The target is a methyltransferase domain-containing protein from an unclassified Elusimicrobiota bacterium, possibly just one domain of it. Its site is a broad, largely hydrophobic surface of helices, loops and strands, with charged residues around the rim.

Target sequence: MFKDTRAADDKLFSYFRVFIDDKGVASVTPSSKYLVGRVLKAMDVKRASFIIEYGAADGVVTRKILEKMPAQCKLLAIELNEKFYSDLNKISDPRLIAHHGDVRGVVHIAEQRGLGPADVIVSGIPFAFLSSSGRNDLLADTARLLKPGGRFVGYQVTTHLIHPLHAHFKKVKTEFELRNIPPNFVFTAFK

The starting design was a 63-residue, four-helix minibinder: MTEEELKEKQKKVLKRLAKKAEKSGNKKLAKQLKFSIVLLDMDDKELDKMVEKYPDVAEAFFS

The predicted pose of the binder on its target:
């Protein structure tokens, strides 16, 4: 008796649709202060002059970066979702450069604005939803945009960043933040 | 910790949280936690197939 693979595909599609219907681009549960704190510590922003954030979403990490970064530092926050971009654009901090666009164009976006190279690039986007070539392309661009000695900090629920990070960076540190729903990994990759 | 050990640690936590969310009636959270478990079990080929098969959904979620 053969198992029907269509039932498995329909189940996966149903789960995928749940995230879209439940505003899959918006967080269902906000990032905890413990996750945000761990991300900010991994970023080590106190001497940064330029920071890029991939996917600002509801702006929780964005606001904490602005609070902790030096007064002369610039933050480029890239957000594709129109509603999140609109909210991001309401933050009245002149050091914040909100850009409505796709992070896959980050090299062009930074060059167009005369920005770079970056001390830190941080990302909360779910890399699992890029193709494997898309993940490698974005990480190659990320490494290109970083200063020597700069770092990438990624936080997400899955482990799919581990192998491609090692392909593009010399050193990768992995932390686990259990005090969040869901728990997140925090990856720090050093150029 | 190895990647496999990290994956198994996260799956154990997600399963416990999904069970708690179901018992508390939080169906939305339970579905999201279960989806995260499914994603953790996917390799790159399975993820690429999902993205290729459902490009509109994948792009909306990424964006």
């Amino acid at each position: 008796m053969f198992k029907d693979t269509r039932a498995a595909d329909d189940k996966l599609f149903s789960y995928f649709r749940v995230f879209i219907d439940d505003k899959g681009v918006a967080s269902v549960t906000p990032s905890s202060k413990y996750l945000v704190g761990r991300v900010l510590k991994a970023m080590d922003v106190k001497r940064a002059s330029f920071i890029i954030e991939y996917g600002a979403a509801d702006g929780v990490v964005t606001r904490k970066i602005l609070e902790k970064m030096p007064a002369q530092c610039k933050l480029l926050a890239i957000e594709l979702n129109e509603k999140f971009y609109s909210d991001l654009n309401k933050i009245s901090d002149p050091r914040l450069i909100a850009h409505h666009g796709d992070v896959r164009g980050v090299v062009h976006i930074a060059e167009q604005r005369g920005l770079g190279p970056a001390d830190v690039i941080v990302s909360g986007i779910p890399f699992a939803f890029l193709s494997s070539s898309g993940r490698n392309d974005l990480l190659a661009d990320t490494a290109r945009l970083l200063k020597p000695g700069g770092r990438f900090v990624g936080y997400q629920v899955t482990t799919h960043l581990i192998h491609p990070l090692h392909a593009h960076f010399k050193k990768v540190k992995t932390e686990f933040e259990l005090r969040n729903i869901p728990p997140n990994f925090v990856f720090t990759a050093f150029k | 910790m190895t990647e496999e050990e990290l994956k198994e640690k996260q799956k154990k936590v997600l399963k416990r949280l999904a069970k708690k969310a179901e018992k508390s009636g939080n169906k939305k959270l339970a579905k999201q936690l279960k989806f995260s478990i499914v994603l953790l079990d996917m390799d790159d080929k399975e993820l690429d197939k999902m993205v290729e098969k459902y490009p509109d959904v994948a792009e909306a979620f990424f964006s």

Every structure and outcome here was computed, and none was measured at the bench. Changed residues always belong to the binder, and the residues they touch to the target.

## Variant 1

The first variant was p.Lys7Met/p.Gln10Val/p.Glu59Leu. Lys7 grazed Thr159, and Glu59 formed a salt bridge with Arg104. Gln10 hydrogen-bonded to the backbone of Val157 and Pro183 and lay against Phe176 and Phe185.

Swapping these in left a weaker predicted binder, with no reliable pose. Valine and leucine cannot make those polar bonds, which may explain it, though the changes were not separated.

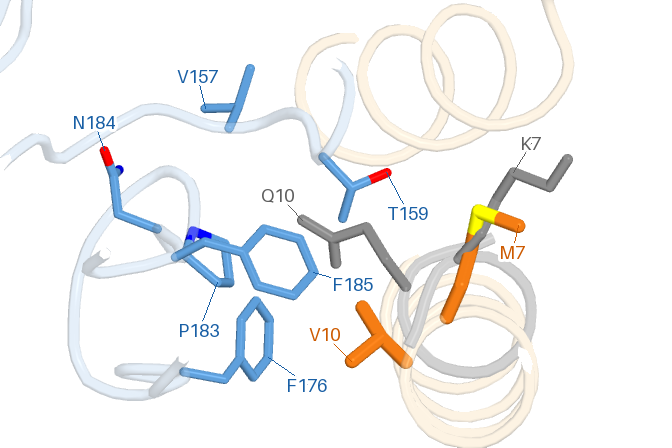
Close-up of p.Gln10Val/p.Lys7Met near the target's Val157, Thr159 and Pro183, with old side chains gray, new ones orange and target residues blue. Here and below, any dashes link polar atoms that lie close in one sampled model; the discussion ignores those that don't recur across predictions.

## Variant 2

Next came p.Leu14Trp/p.Tyr54Trp. Leu14 only brushed Val157, Pro182 and Pro183, while Tyr54 rested on Phe13 and Phe16.

The predicted effect on binding was strongly unfavorable. The complex could not be placed with confidence; perhaps one or both tryptophans were too bulky.

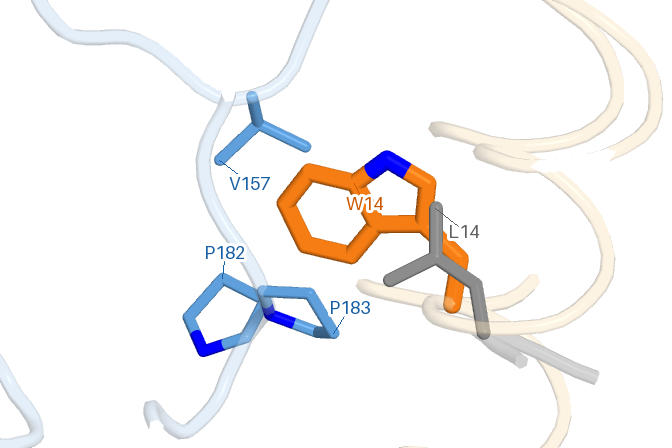
p.Leu14Trp, overlaid on the earlier pose, beside the target's Val157, Pro182 and Pro183.

## Variant 3

In p.Phe61Met/p.Ser63Asn, the original helix 4 phenylalanine contacted Phe19, Pro126 and Phe129, and the terminal serine skimmed Glu79, Leu80 and Asn81.

Swapped into the starting design, the pair greatly boosted predicted binding and was carried forward. Met61 met Ile20 and Phe129, and Asn63 settled against Leu80. Flexible methionine may fit this aromatic patch more easily than a rigid ring, but either change could have been responsible.

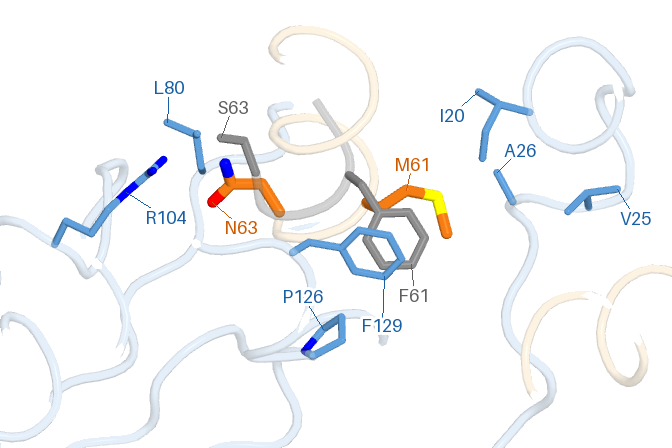
p.Phe61Met/p.Ser63Asn with the target's Ile20, Leu80 and Phe129.

## Variant 4

The single change p.Leu47Tyr replaced a helix 3 leucine lying against Ala128 and His160.

Per the model, it probably impaired recognition severely. No dependable pose emerged, suggesting that a space suited to leucine could not take a longer ring with a polar tip.

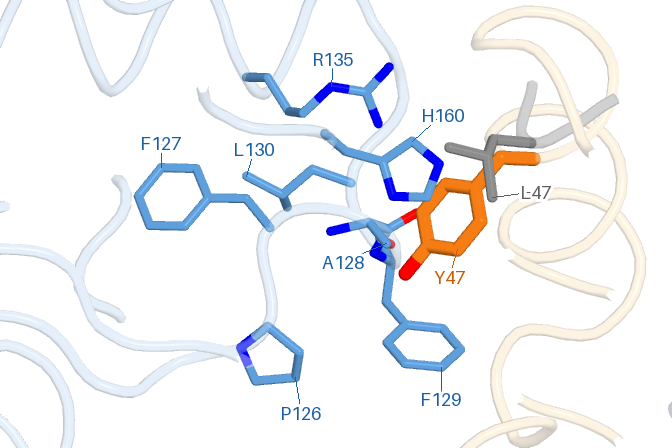
p.Leu47Tyr, overlaid on the earlier pose, near the target's Ala128, Phe129 and His160.

## Variant 5

This variant was p.Glu46Leu/p.Glu59Trp/p.Asn63Asp. Glu46 hardly reached Phe2, Leu12 and Phe13, Glu59 paired with Arg104 close to the like-charged Asp102, and Asn63 touched Leu80.

The trio sharply weakened predicted binding and left the pose uncertain. Giving up the Arg104 salt bridge was again a suspect, as was the new acid near the target's Glu79.

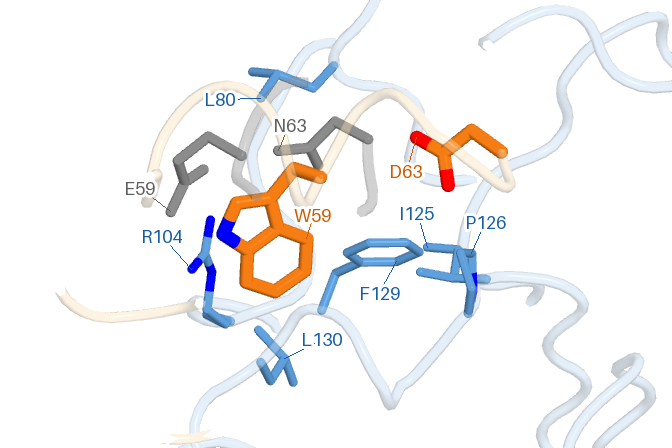
p.Asn63Asp/p.Glu59Trp, overlaid on the earlier pose, with the target's Leu80 and Arg104.

## Variant 6

With p.Phe35Tyr/p.Lys53Arg/p.Glu59Val, three contacts were in play. Phe35 nestled among Phe16, Phe19 and Phe129, Lys53 paired with Asp10 and touched Phe13, and Glu59 bridged to Arg104.

As I read the prediction, this was a large loss for binding. Tyr35 kept its aromatic partners and added Tyr15, but Arg53 lost its salt bridge and Val59 made no lasting contact. The binder's Phe62 also left Arg104. The missing charge pairs or a hydroxyl in a greasy pocket could account for the drop.

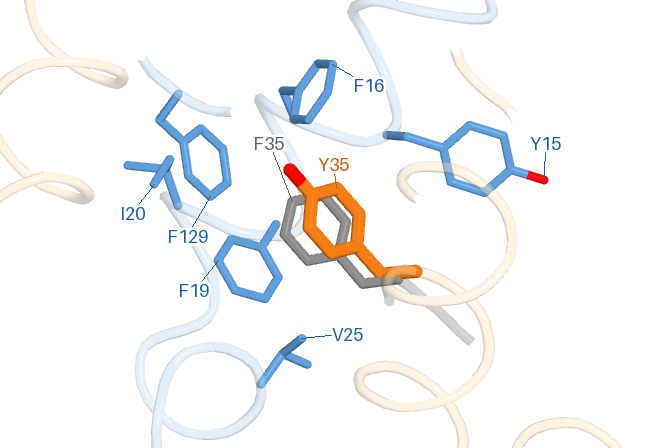
p.Phe35Tyr among the target's Tyr15, Phe16, Phe19 and Phe129.

## Variant 7

The changes were p.Lys31Leu/p.Leu33Trp/p.Met61Tyr. Lys31 had leaned on Phe19, Leu33 on Pro182, and Met61 on Ile20 and Phe129.

Swapping them in gave a much weaker predicted binder. Leu31 moved to Tyr15, Trp33 added Ile181, and Tyr61 traded Ile20 for Phe16 and Ala26. Elsewhere, the binder's Leu17 slid from Pro183 to Pro182 and its Leu29 lost Ile181, so the larger rings may have nudged the helices out of place.

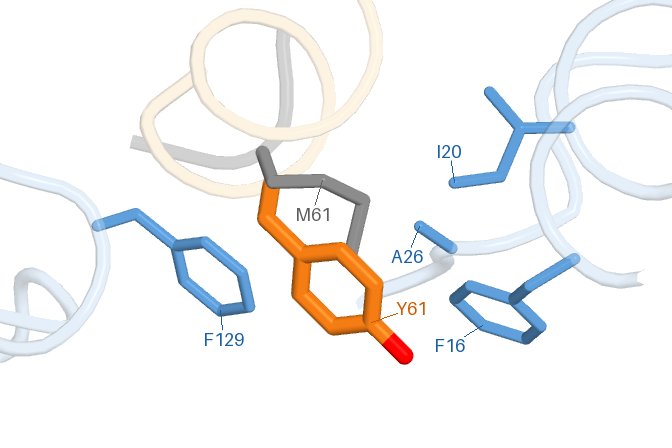
p.Met61Tyr with the target's Phe16, Ile20, Ala26 and Phe129.

## Variant 8

In p.Gln10Arg/p.Leu29Val, the glutamine had been bonded to the backbone of Val157 and Pro183, and the leucine had covered Ile181.

The computed effect on binding was heavily unfavorable, and no convincing pose was found. Arginine can donate hydrogen bonds, but is longer and charged, so it may not fit where glutamine did. Valine may also have fallen short of Ile181.

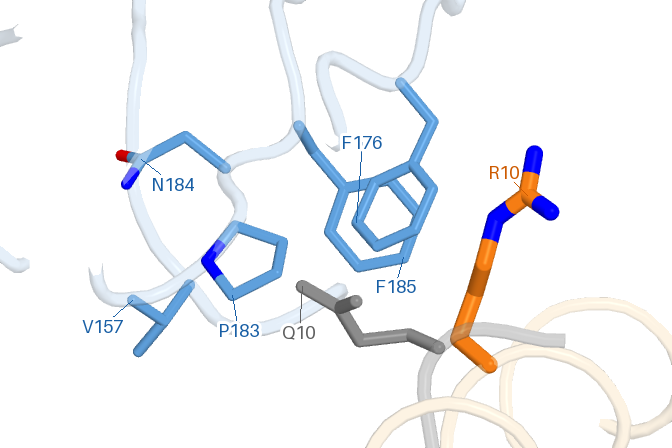
p.Gln10Arg near the target's Val157, Phe176, Pro183 and Phe185.

## Variant 9

Tried alone, p.Leu40Tyr altered a helix 2 residue that sat against Thr158.

Put into the best design so far, it badly impaired predicted binding. The model could not settle on a pose, and I suspect the ring crowded the target loop running from Val157 to His160.

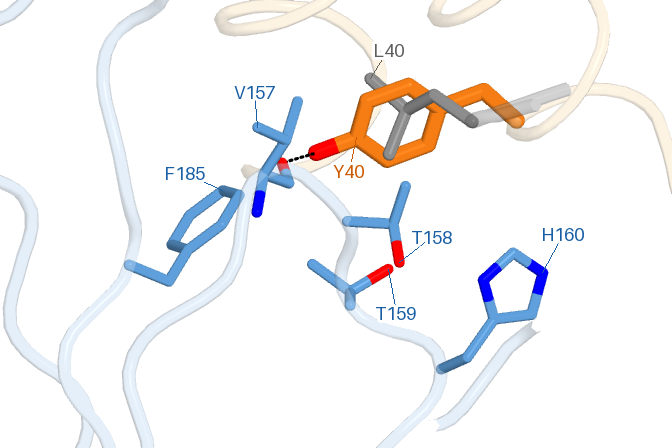
p.Leu40Tyr beside the target's Val157, Thr158, Thr159 and His160.

## Variant 10

The pair p.Met42Val/p.Asp44Thr lay at the turn into helix 3. Met42 touched Phe16 and hydrogen-bonded through its backbone to His160, while Asp44 formed a salt bridge with Arg135.

Per the model, recognition probably suffered greatly, with no trustworthy pose. Threonine lacks the charge to pair with arginine, and branched valine might have distorted the turn.

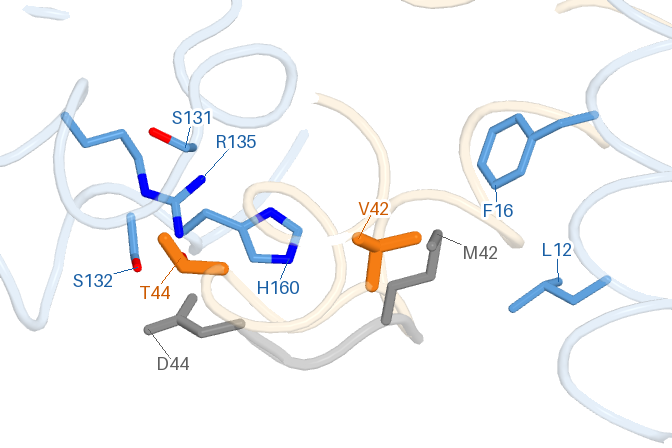
p.Met42Val/p.Asp44Thr, overlaid on the earlier pose, with the target's Phe16, Arg135 and His160.

## Variant 11

Then came p.Phe35Leu/p.Met50Phe/p.Asn63Gly. Phe35 and Met50 both contacted Phe16 and Phe129, with Phe35 also reaching Phe19 and Met50 reaching Phe13. Asn63 lay on Leu80.

Together they weakened predicted binding considerably. Leu35 touched Tyr15, Phe16 and Phe19, Phe50 held only Phe16, and Gly63 merely grazed Glu79 and Leu80. Neither position 35 nor 50 now reached Phe129, a plausible cause.

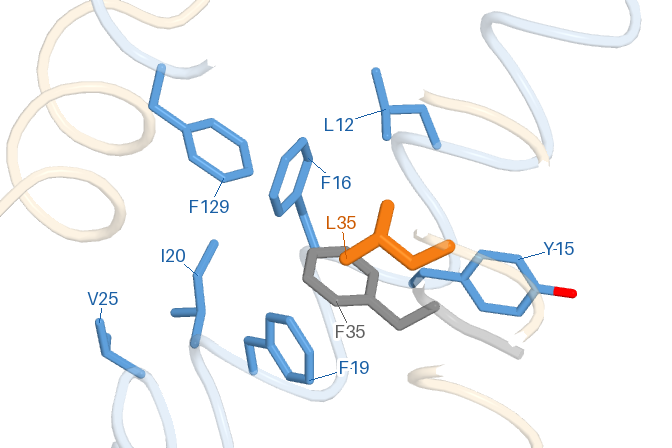
p.Phe35Leu among the target's Tyr15, Phe16, Phe19 and Phe129.

## Variant 12

This one combined p.Phe35Ile/p.Val57Ala/p.Ala58Val. Phe35 occupied its aromatic pocket, Val57 contacted Ile20, and Ala58 just brushed Phe129.

The way I see it, the prediction was a major loss for binding, and the pose was unresolved. Three different replacements of Phe35 had now fared poorly, hinting that the pocket prefers a plain aromatic ring, although each came with other changes.

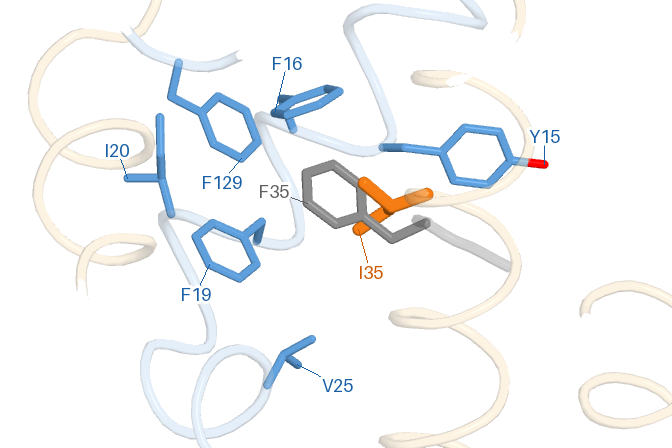
p.Phe35Ile with the target's Phe16, Phe19 and Phe129.

## Variant 13

On its own, p.Leu39Lys put a charge where leucine had touched Phe16, Phe129 and Thr158.

Swapping it in made a stronger predicted binder, which became the best design so far. Lys39 contacted only Phe129, and the binder's Val51 lost that same partner. Lysine's hydrocarbon stem can lie along a ring, but these contacts do not explain the gain.

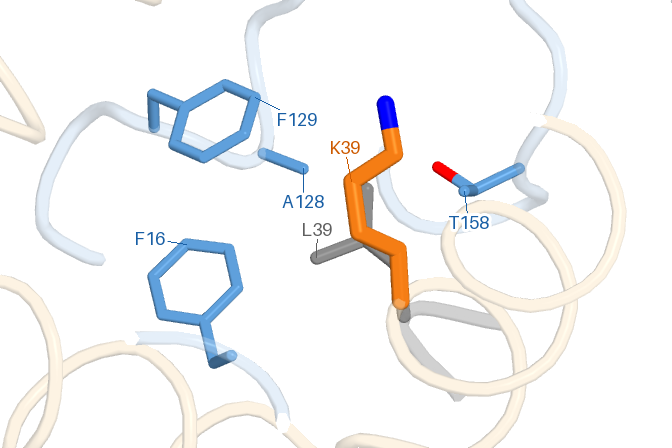
p.Leu39Lys near the target's Phe16, Phe129 and Thr158.

## Variant 14

Next was p.Ser36Phe/p.Met50Phe/p.Phe62Leu. Ser36 scarcely met Val157 and Pro182. Met50 touched Phe13, Phe16 and Phe129, and Phe62 lay on Val103, Arg104, Ile125 and Leu130.

The predicted effect on binding was favorable, and all three were kept. Phe36 pressed against Val157 and Pro182, Phe50 added Ile20, and Leu62 sat on Pro126, Phe129 and Leu130. The binder's Val51 regained Phe129, and its Asn63 bonded to the backbone of Asn81. Fuller hydrophobic packing probably helped. Phe50 had also appeared in variant 11, so its value may depend on its neighbors.

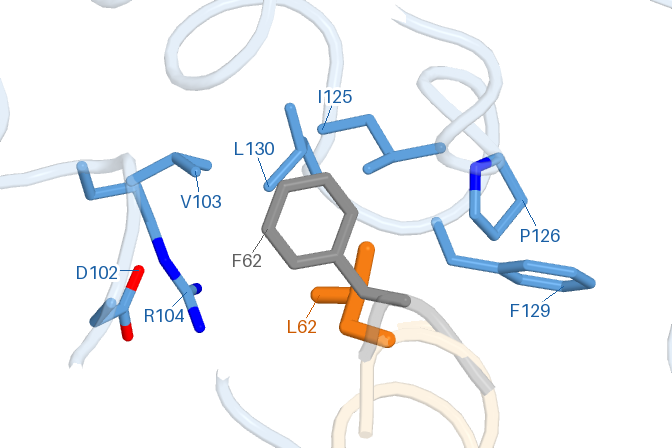
p.Phe62Leu with the target's Arg104, Pro126, Phe129 and Leu130.

## Variant 15

All of p.Asp48Pro/p.Lys49Phe/p.Phe50Tyr fell in helix 3. Asp48 hydrogen-bonded to the side chain and backbone of Ser132, Lys49 paired with Asp9 and touched Phe13, and Phe50 contacted Phe13, Phe16, Ile20 and Phe129.

Added to the best design so far, they severely impaired predicted binding, leaving no credible pose. Proline may have kinked the helix, and neither it nor phenylalanine could supply the former polar bonds.

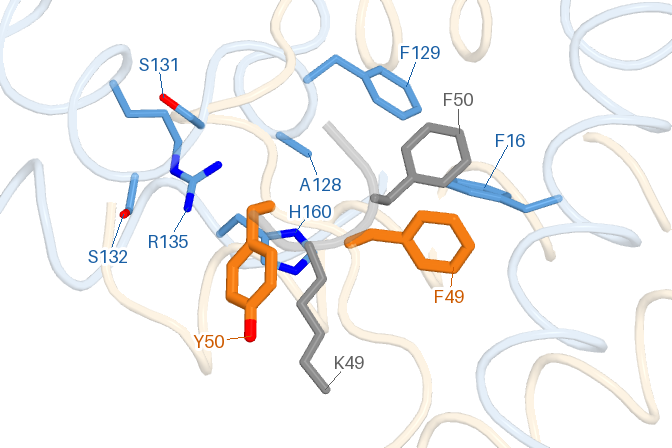
p.Phe50Tyr/p.Lys49Phe, overlaid on the earlier pose, near the target's Phe16, Phe129 and Ser132.

## Variant 16

In p.Lys28Ala/p.Glu46Asn/p.Phe50Met, Lys28 had touched Gly24, Glu46 had sat near the like-charged Asp9, and Phe50 had filled its hydrophobic patch.

Per the model, these changes probably damaged recognition a great deal. Ala28 only skimmed Val25, Asn46 had no stable partner, and Met50 lost Phe13 and Ile20. The binder's Gln10 stopped packing against Pro183, and its Leu47 against Ala128. Looser packing may have outweighed any relief of repulsion.

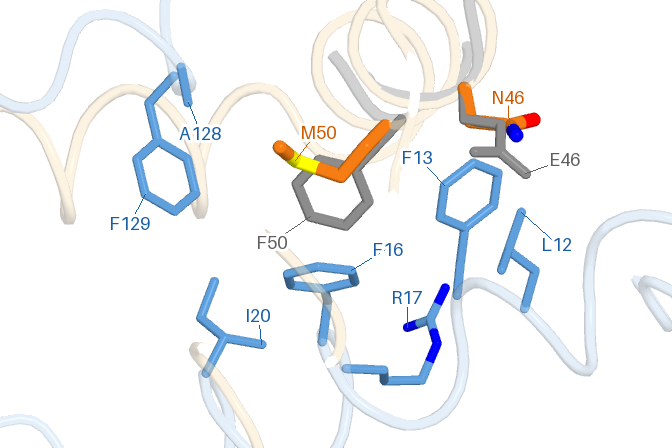
p.Phe50Met/p.Glu46Asn with the target's Phe13, Phe16, Ile20 and Phe129.

## Variant 17

The set p.Lys9Met/p.Lys39Ile/p.Val51Ile involved three packing positions. Lys9 lay on Phe176, Lys39 by now on Phe16, Phe129 and Thr158, and Val51 on Phe129 and Ser131.

It strengthened predicted binding and was carried forward. Met9 added Phe185, Ile39 touched only Phe129, and Ile51 kept both partners. The binder's Gln32 gained Phe19 and its Leu40 gained Thr159, though its Val57 lost Ile20. Uncharged side chains plausibly suited these rings, but lysine had earlier beaten leucine at 39, so greasiness is not the whole story.

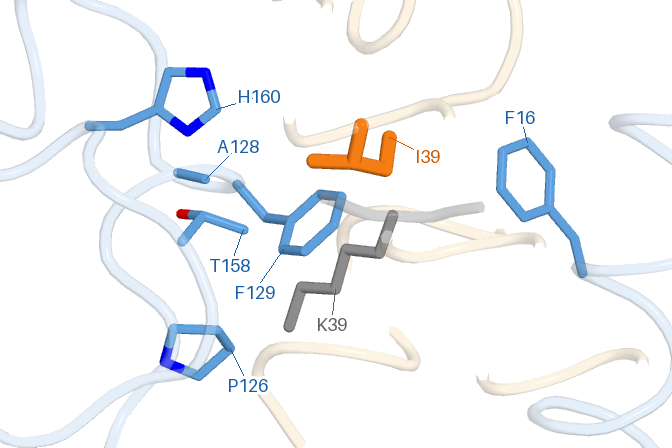
p.Lys39Ile near the target's Phe16, Phe129 and Thr158.

## Variant 18

Here p.Asn63Gly was tried alone. Asn63 rested against Asn81 and hydrogen-bonded to its backbone.

I would call it a non-event for predicted binding, and asparagine stayed. Gly63 still bonded to Asn81 through its own backbone, although the binder's Ala58 lost Phe129. The side chain seemed dispensable, which shifts suspicion in variant 11 toward the other changes.

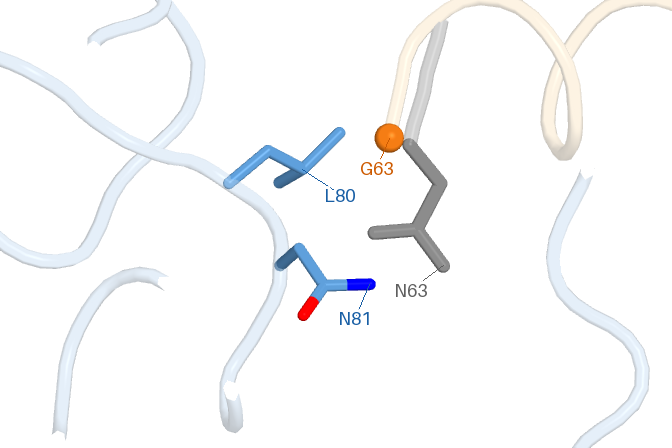
p.Asn63Gly beside the target's Leu80 and Asn81.

## What the predictions favor

The best design overall was variant 17, with a confidently modelled interface and far better predicted binding than the start. It carried p.Lys9Met/p.Ser36Phe/p.Leu39Ile/p.Met50Phe/p.Val51Ile/p.Phe61Met/p.Phe62Leu/p.Ser63Asn.

Final sequence: MTEEELKEMQKKVLKRLAKKAEKSGNKKLAKQLKFFIVILDMDDKELDKFIEKYPDVAEAMLN

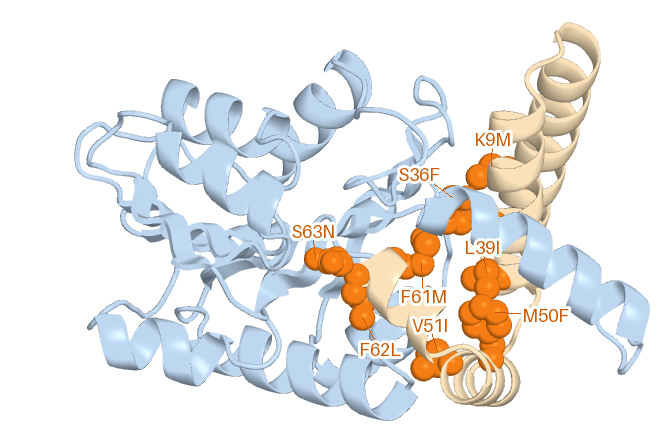
The whole final complex, with the target pale blue, the binder pale orange and side chains that differ from the start as orange spheres.

The predictions favored close hydrophobic packing around the target's Phe129 and its Leu12 to Phe19 helix. On the binder, that meant phenylalanine at 35 and, in this setting, 50, with isoleucine at 51, methionine at 61 and leucine at 62. Position 39 accepted lysine or isoleucine. A second patch set the binder's Met9 against the target's Phe176 and Phe185, and its Phe36 against Val157 and Pro182.

They also favored keeping the binder's polar anchors: Gln10 to the backbone of Val157 and Pro183, Asp44 to Arg135, Asp48 to Ser132, and Glu59 to Arg104. These preferences mostly came from combined changes, so individual credit is uncertain.

The clearest thing to avoid was tyrosine in place of the binder's Leu40 or Leu47, each tested alone. Variants that added tryptophan, put proline in helix 3 or removed a polar anchor were also predicted to bind less well.